# Varying an antibody Fv against a putative pre-16S rRNA nuclease

One helical arginine of the target, a putative pre-16S rRNA nuclease from Pseudomonadota, met three loops of the starting antibody at once. All structures and binding effects here were predicted by computation, and none was measured experimentally.

Target sequence: MNDHTCTYLAFDYGEKYIGVAVGSSHSRLAEPVTTLRGSAKNPDWVRISRLLEEWRPDALVVGLPLNMDGSDNPMTRAARAFGQSLKERYNLPLHMVDERLSTLAARDILNEAGVPMRRHKSRLDQVAAQTILQAFLNELPGETP

Starting Fv and first lead: VH: DVQLVEPGAELVQPGASVKMSCKASGYDITDYENNWEKQRPGKGLEWIGNISNEFGGINYDDKFKSKATLTIDTSSNTAYMQLSSLTSEDSAVYYCTRNEDFRQDYWGQGTSVTVSS VL: DIVMTQSQKFMSTSVGDRVSITCKASQNTVAYIAWYQQKPGQSPKALIDLGRWRDTGVPDRFTGSGSGTDFTLTISNVQSEDLADYFCLQDFRIDLTFGGGTKLEIK

Backbone model:
Amino acid sequence: MNDHTCTYLAFDYGEKYIGVAVGSSHSRLAEPVTTLRGSAKNPDWVRISRLLEEWRPDALVVGLPLNMDGSDNPMTRAARAFGQSLKERYNLPLHMVDERLSTLAARDILNEAGVPMRRHKSRLDQVAAQTILQAFLNELPGETP
Amino acid sequence: DVQLVEPGAELVQPGASVKMSCKASGYDITDYENNWEKQRPGKGLEWIGNISNEFGGINYDDKFKSKATLTIDTSSNTAYMQLSSLTSEDSAVYYCTRNEDFRQDYWGQGTSVTVSS
Amino acid sequence: DIVMTQSQKFMSTSVGDRVSITCKASQNTVAYIAWYQQKPGQSPKALIDLGRWRDTGVPDRFTGSGSGTDFTLTISNVQSEDLADYFCLQDFRIDLTFGGGTKLEIK
């Protein structure tokens, strides 16, 4: 615990889109921000830089899309490469967060909001980023019961 | 270059049907949602429905389920909308549009349908 | 269905002014909102998607803001060519819905 509020930006890296969420160590609440277009090969670094200028985060969070058995797949490797690129470009602390439980929570949120299953692939991004960041914030030291 | 080409005008009689085309060029129509919107003079836009081979289906707004029929001809890269049982309330401009997941990024010029009295 | 409400049907302004056009959703749209400009006699043109990102070629004087249910399109330094209808679209659910539009008149 400190008097400093740390701001985090979280990214849910997908095949087509990157979901973005923001949160703070003070409120410990994650909020969806936006979606970025971009593939593993060509992230929109201009818009990512503008988000970092806007929010001025103290650290970055990237979801790690493991197989349900915990093994890597091609998206897992792409997400790690994306995280490394963020770290190299912006020189900020980076946290990779296991997405397996967060992805299920995000799908439940979309279901409760009435988003049809066929749209989940294109609408999961911001909500998934939110749930990834929320899981990270819940684990922060100094308030763990 | 991406384009959606629609016929300019259709004059039809009440009770008849009209089928309008939307020829896509510069991309494969099966890679995106094809949407249709209605705009009456002085009114806002109303979404009619969409069709997409990649995303698995045809969806209609409830108001248009018994009015409109959407099809795609993949060999000609053309989407079609048929309106049936026409009334004066169907007189409007009808746009075909491409949806890039979060908005319609390309719009046809619109087909002006006039249902004669 | 998500109802998109633009409570201002008409707005009158002068060149150089700043105007804000609002759009309120009946349900949370999680920033899946687009803004369109439709000049007289033309097809709509995309301005803003995802609540905030200008489309290619859109001047910097157009900005989008908001989240959840409340969204705003702001036009700074209004120009005579900005005479148009402006409307929002929610693309969160598959059943797309448009706002009723706001007609911007330039004195």

Numbering is sequential along each chain. Antibody residues are labelled VH or VL, and unlabelled residues belong to the target.

## Step 1

VH D101->E lengthened an aspartate that paired with K16 and hydrogen-bonded to Y17 and R123, while VL F92->Q replaced a ring lying against L110, A113 and V115. The variant came out far behind in the prediction and had no reliable pose. Either disturbed polar geometry or lost hydrophobic contact could have been responsible.

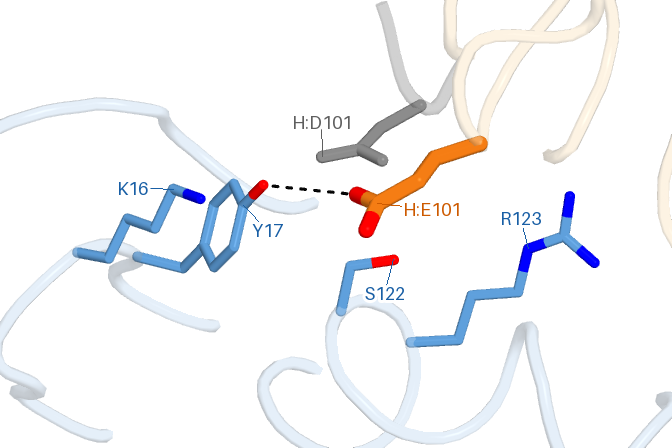
VH D101->E near K16, Y17 and R123, with the old side chain gray, the new one orange and target residues blue. Only one of the repeated predictions is pictured each time, with dashes for its possible hydrogen bonds; the discussion ignores those that don't recur across predictions.

## Step 2

VL Y32->E replaced a tyrosine that touched R123 and Q126 and hydrogen-bonded to D125. VL R93->S changed a residue with a backbone hydrogen bond to R119. Together they were predicted to weaken binding. The new contacts were uncertain, but glutamate probably could not reproduce the ring's packing.

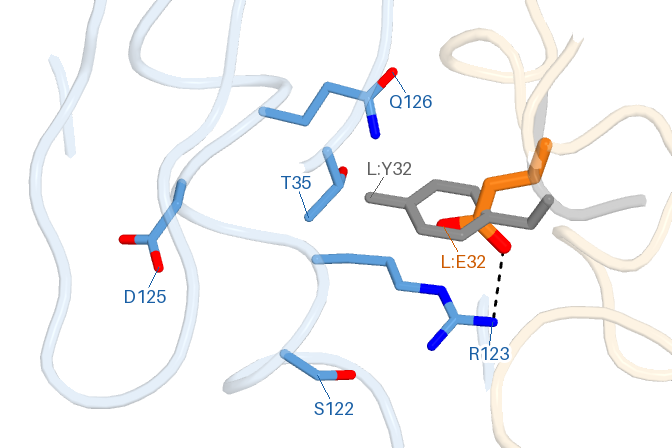
VL Y32->E beside R123, D125 and Q126.

## Step 3

VL R52->S removed the salt-bridge partner of E54, and VL I94->T altered a side chain resting on P116, R118 and R119. The pair was predicted to be severely damaging. No dependable pose emerged, though losing the charge pair may have contributed.

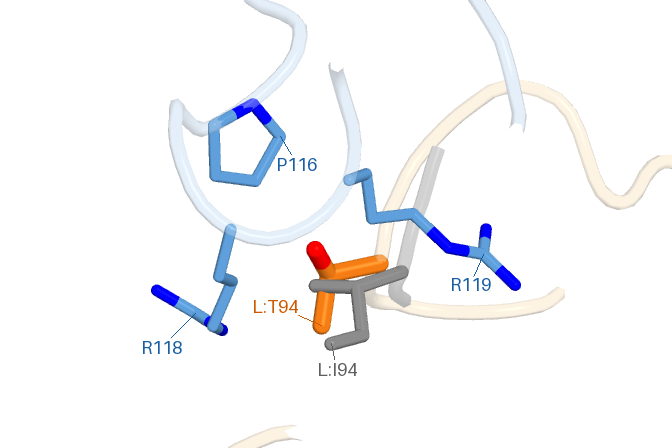
VL I94->T overlaid on the lead's pose, near P116, R118 and R119.

## Step 4

VL Q27->W enlarged a residue that grazed A113, and VL F92->Q again took the ring from L110, A113 and V115. Predicted binding weakened greatly, and the Fv could not be placed reliably. The replacement shared with step 1 was a suspect, although neither step isolated it.

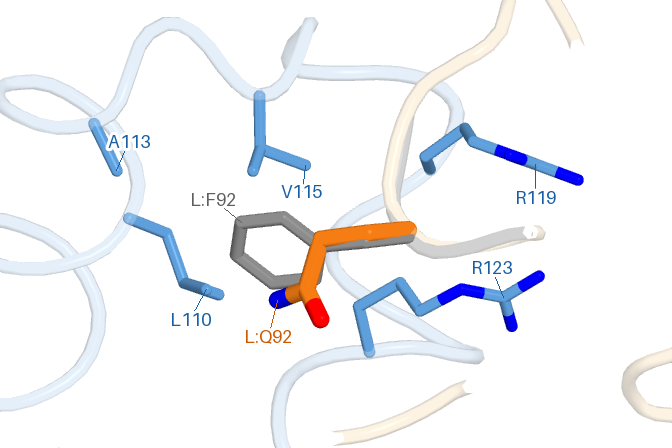
VL F92->Q overlaid on the lead's pose, near L110, A113 and V115.

## Step 5

VL R52->H changed the partner of E54, while VL F92->Y added a hydroxyl to the ring facing L110, A113 and V115. The prediction put this variant far behind, with no trustworthy pose. Histidine, being shorter and mostly neutral, probably could not maintain the salt bridge.

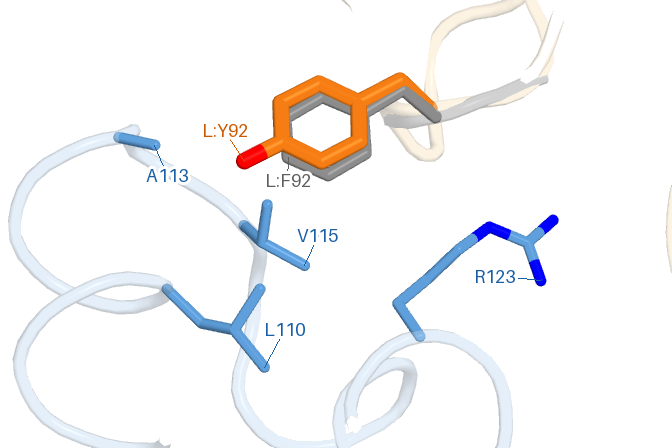
VL F92->Y overlaid on the lead's pose, near L110, A113 and V115.

## Step 6

VL F92->E and VL I94->T changed the contacts with L110, A113 and V115 and with P116, R118 and R119, respectively. They were predicted to weaken binding sharply. The pose was unresolved, but a carboxylate against nonpolar residues was a plausible liability.

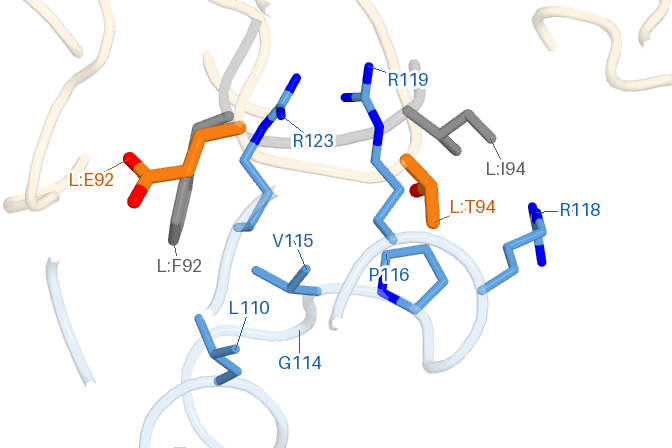
VL F92->E and VL I94->T overlaid on the lead's pose, near L110, V115, P116 and R119.

## Step 7

VL L50->S shortened a residue touching T35, and VL I94->Q replaced the isoleucine against P116, R118 and R119. This variant came out far ahead in the prediction and became the current lead.

VL S50 still touched T35 and added a backbone hydrogen bond to T34, while VL Q94 only brushed P116 and R118. R118 exchanged a hydrogen bond with VH N59 for a salt bridge with VH E33, and VH E100 switched its salt bridge from R37 to K16. Flexible glutamine may have freed R118 to pair differently, but neither replacement was tested alone.

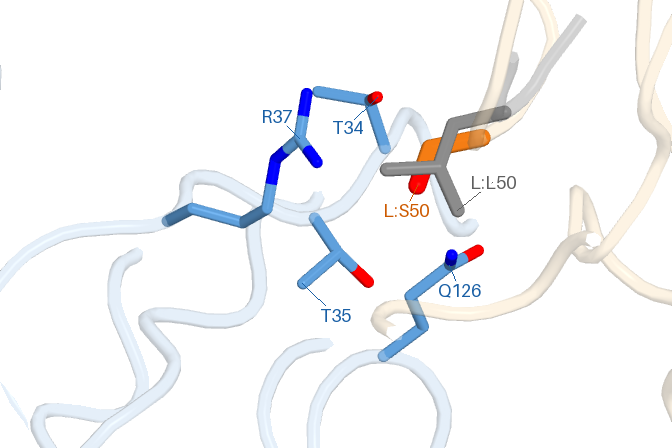
VL L50->S beside T34 and T35.

## Step 8

VL V30->F enlarged a residue contacting P32 and Q126, and VL S50->L restored leucine beside T34 and T35. The combination was predicted to strengthen binding and was carried forward as the current lead.

VL F30 reached I109, V127 and Q130, while VL L50 kept both of serine's contacts. VH D101 regained a backbone hydrogen bond to R123 lost in step 7. The ring's new hydrophobic packing seemed the likeliest explanation, although leucine may also have helped.

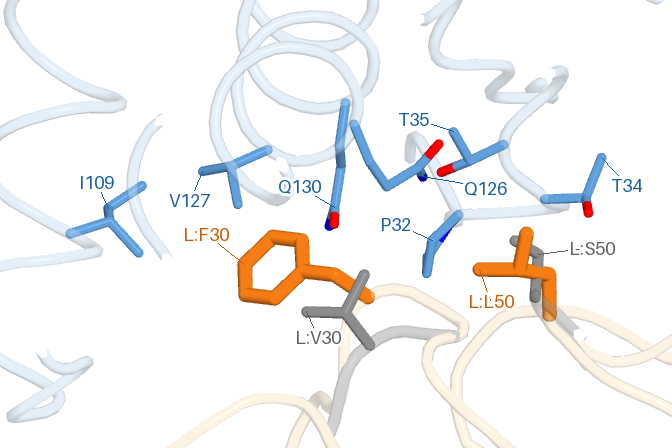
VL V30->F and VL S50->L with T34, T35, I109, V127 and Q130.

## Step 9

VH F102->N removed a ring set among Y17, R37, S122 and R123, and VL F30->D removed the one against I109, V127 and Q130. The predicted damage was large, and no convincing pose remained. Small polar groups presumably could not cover either surface.

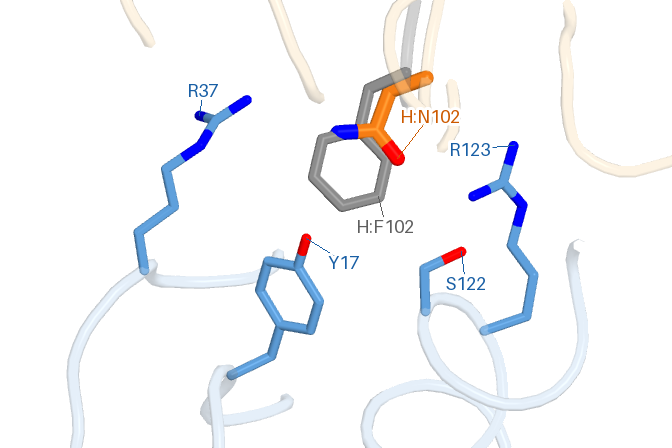
VH F102->N overlaid on the lead's pose, near Y17, R37 and R123.

## Step 10

VL F92->Q replaced the ring now touching L110, A113, V115 and V127, and VL L96->Y enlarged a residue that skimmed R119. In the prediction, the variant fell far behind.

VL Q92 hydrogen-bonded to the A113 backbone and VL Y96 to R119, but VL F30 lost I109 and V127. The new polar bonds apparently could not repay the lost hydrophobic packing.

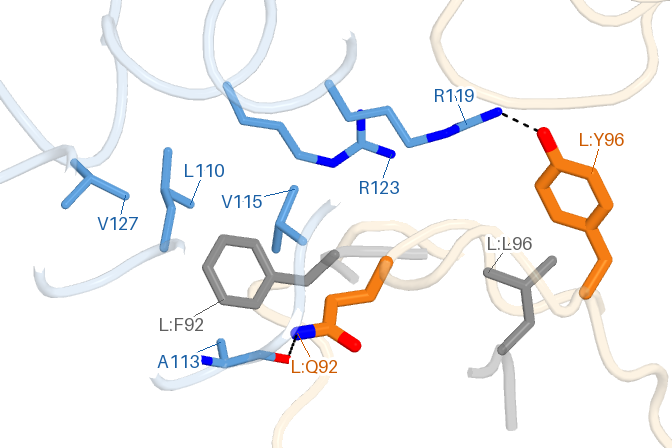
VL F92->Q and VL L96->Y with L110, A113, V115 and R119.

## Step 11

VL W53->Y replaced a tryptophan that lay against T34, L36, R47 and L51 and hydrogen-bonded to T34 and the T35 backbone. VL R93->Q changed a residue loosely touching A113 through P116 and R119. Binding was predicted to weaken greatly. The pose was uncertain, but tyrosine may have fitted the indole's site poorly.

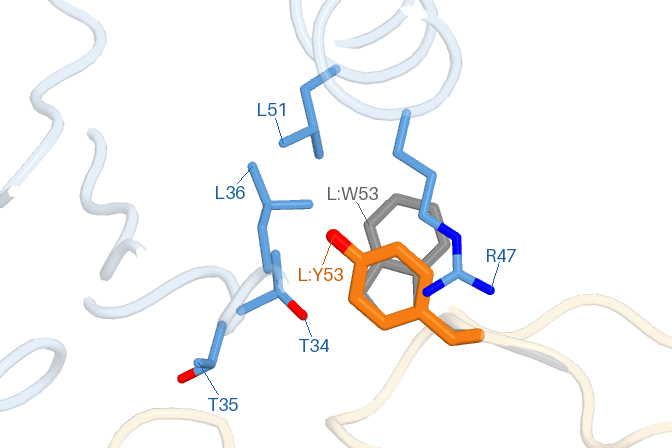
VL W53->Y overlaid on the lead's pose, near T34, L36, R47 and L51.

## Step 12

VL A31->N enlarged a residue against P32 and V33, while VL W53->N took the indole from T34, L36, R47 and L51. This pair was predicted to be highly damaging.

VL N31 hydrogen-bonded to the V33 backbone, but VL N53 made only glancing contact with T34, T35 and R47. Uncovering the two leucines probably outweighed the added bond.

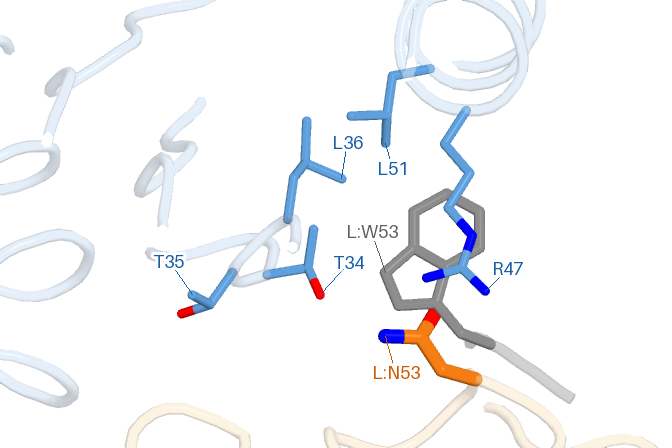
VL W53->N with T34, L36, R47 and L51.

## Step 13

VL N28->G removed a hydrogen-bond partner of Q130, and VL F92->Y modified the ring against L110, A113, V115 and V127. The variant came out behind in the prediction.

VL G28 made no stable contact, and VL Y92 kept the ring's partners except V127. Either loss could have mattered, while the retained packing may have limited the damage.

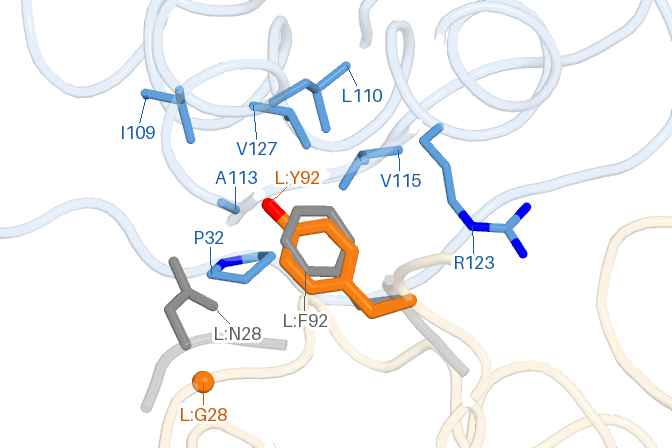
VL F92->Y and VL N28->G with L110, A113, V115 and V127.

## Step 14

VL F30->D put an acid where a ring had met I109, V127 and Q130, and VL W53->R put a base where another had met T34, L36, R47 and L51. Much weaker binding was predicted, without a reliable pose. Charges probably suited neither patch, and R47 may have repelled the arginine.

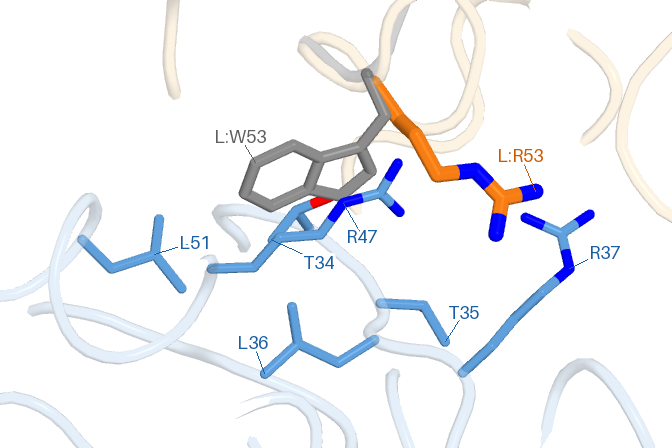
VL W53->R overlaid on the lead's pose, near L36, R47 and L51.

## Step 15

VH E100->Y replaced a glutamate in faint contact with R37, and VL F30->Y added a hydroxyl beside I109, V127 and Q130. The prediction placed the pair behind the current lead.

VH Y100 found no steady partner, while VL Y30 kept the packing and added a backbone hydrogen bond to Q126. VH D101 gained a salt bridge to R37, and VL Y32 lost its bond to the R123 backbone. These mixed changes did not clearly explain the result.

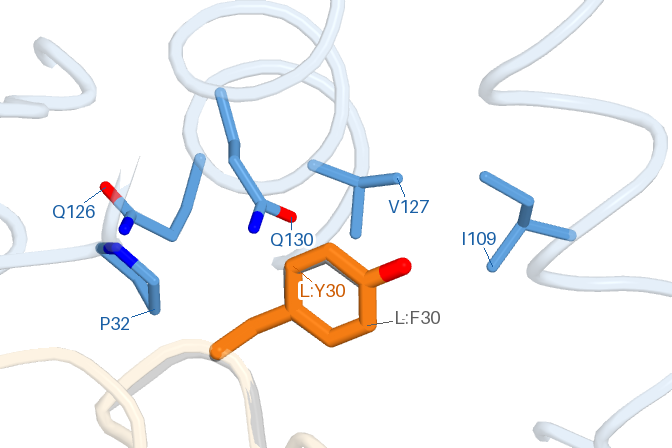
VL F30->Y with I109, Q126, V127 and Q130.

## Step 16

VL F30->D replaced the ring on I109, V127 and Q130. VL Y32->E replaced one that touched R123 and Q126 and hydrogen-bonded to the S122 and R123 backbones. The variant finished far behind in the prediction, with its pose unresolved. Any attraction to nearby arginines apparently failed to offset losing two rings.

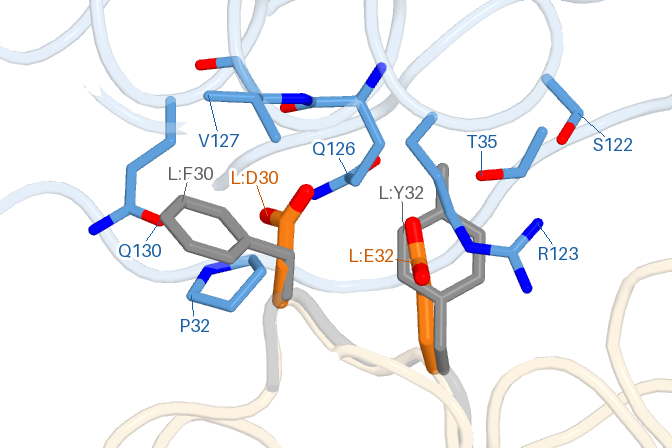
VL Y32->E and VL F30->D overlaid on the lead's pose, near R123, Q126 and V127.

## What the predictions favored

The best design came from step 8. It differed from the start by VL V30->F and VL I94->Q, came out far ahead of it in the prediction, and had a confidently modelled interface.

Final Fv: VH: DVQLVEPGAELVQPGASVKMSCKASGYDITDYENNWEKQRPGKGLEWIGNISNEFGGINYDDKFKSKATLTIDTSSNTAYMQLSSLTSEDSAVYYCTRNEDFRQDYWGQGTSVTVSS VL: DIVMTQSQKFMSTSVGDRVSITCKASQNTFAYIAWYQQKPGQSPKALIDLGRWRDTGVPDRFTGSGSGTDFTLTISNVQSEDLADYFCLQDFRQDLTFGGGTKLEIK

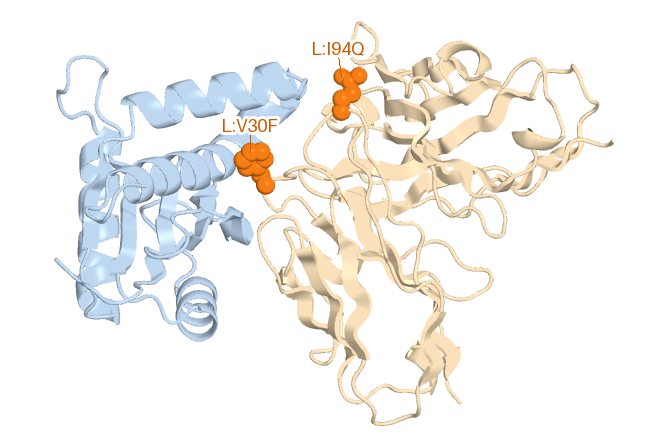
The final complex, with the target pale blue, the Fv pale orange and side chains differing from the start as orange spheres.

Because replacements came in pairs, preferences at single positions remained inferences. The predictions favored an aromatic interface: phenylalanines at VL 30 and VL 92 over the patch around I109, L110 and V127, tryptophan at VL 53 against L36 and L51, and VH F102 and VL Y32 beside R123. Flexible, polar glutamine appeared to suit VL 94.

Around these residues, the favored design paired VH E33 with R118 and R119, VL D91 with R119 and R123, VL D49 with R37, and VL R52 with E54. The predictions argued for keeping those charge pairs, and against trading the rings for polar or charged side chains, even where a new hydrogen bond formed.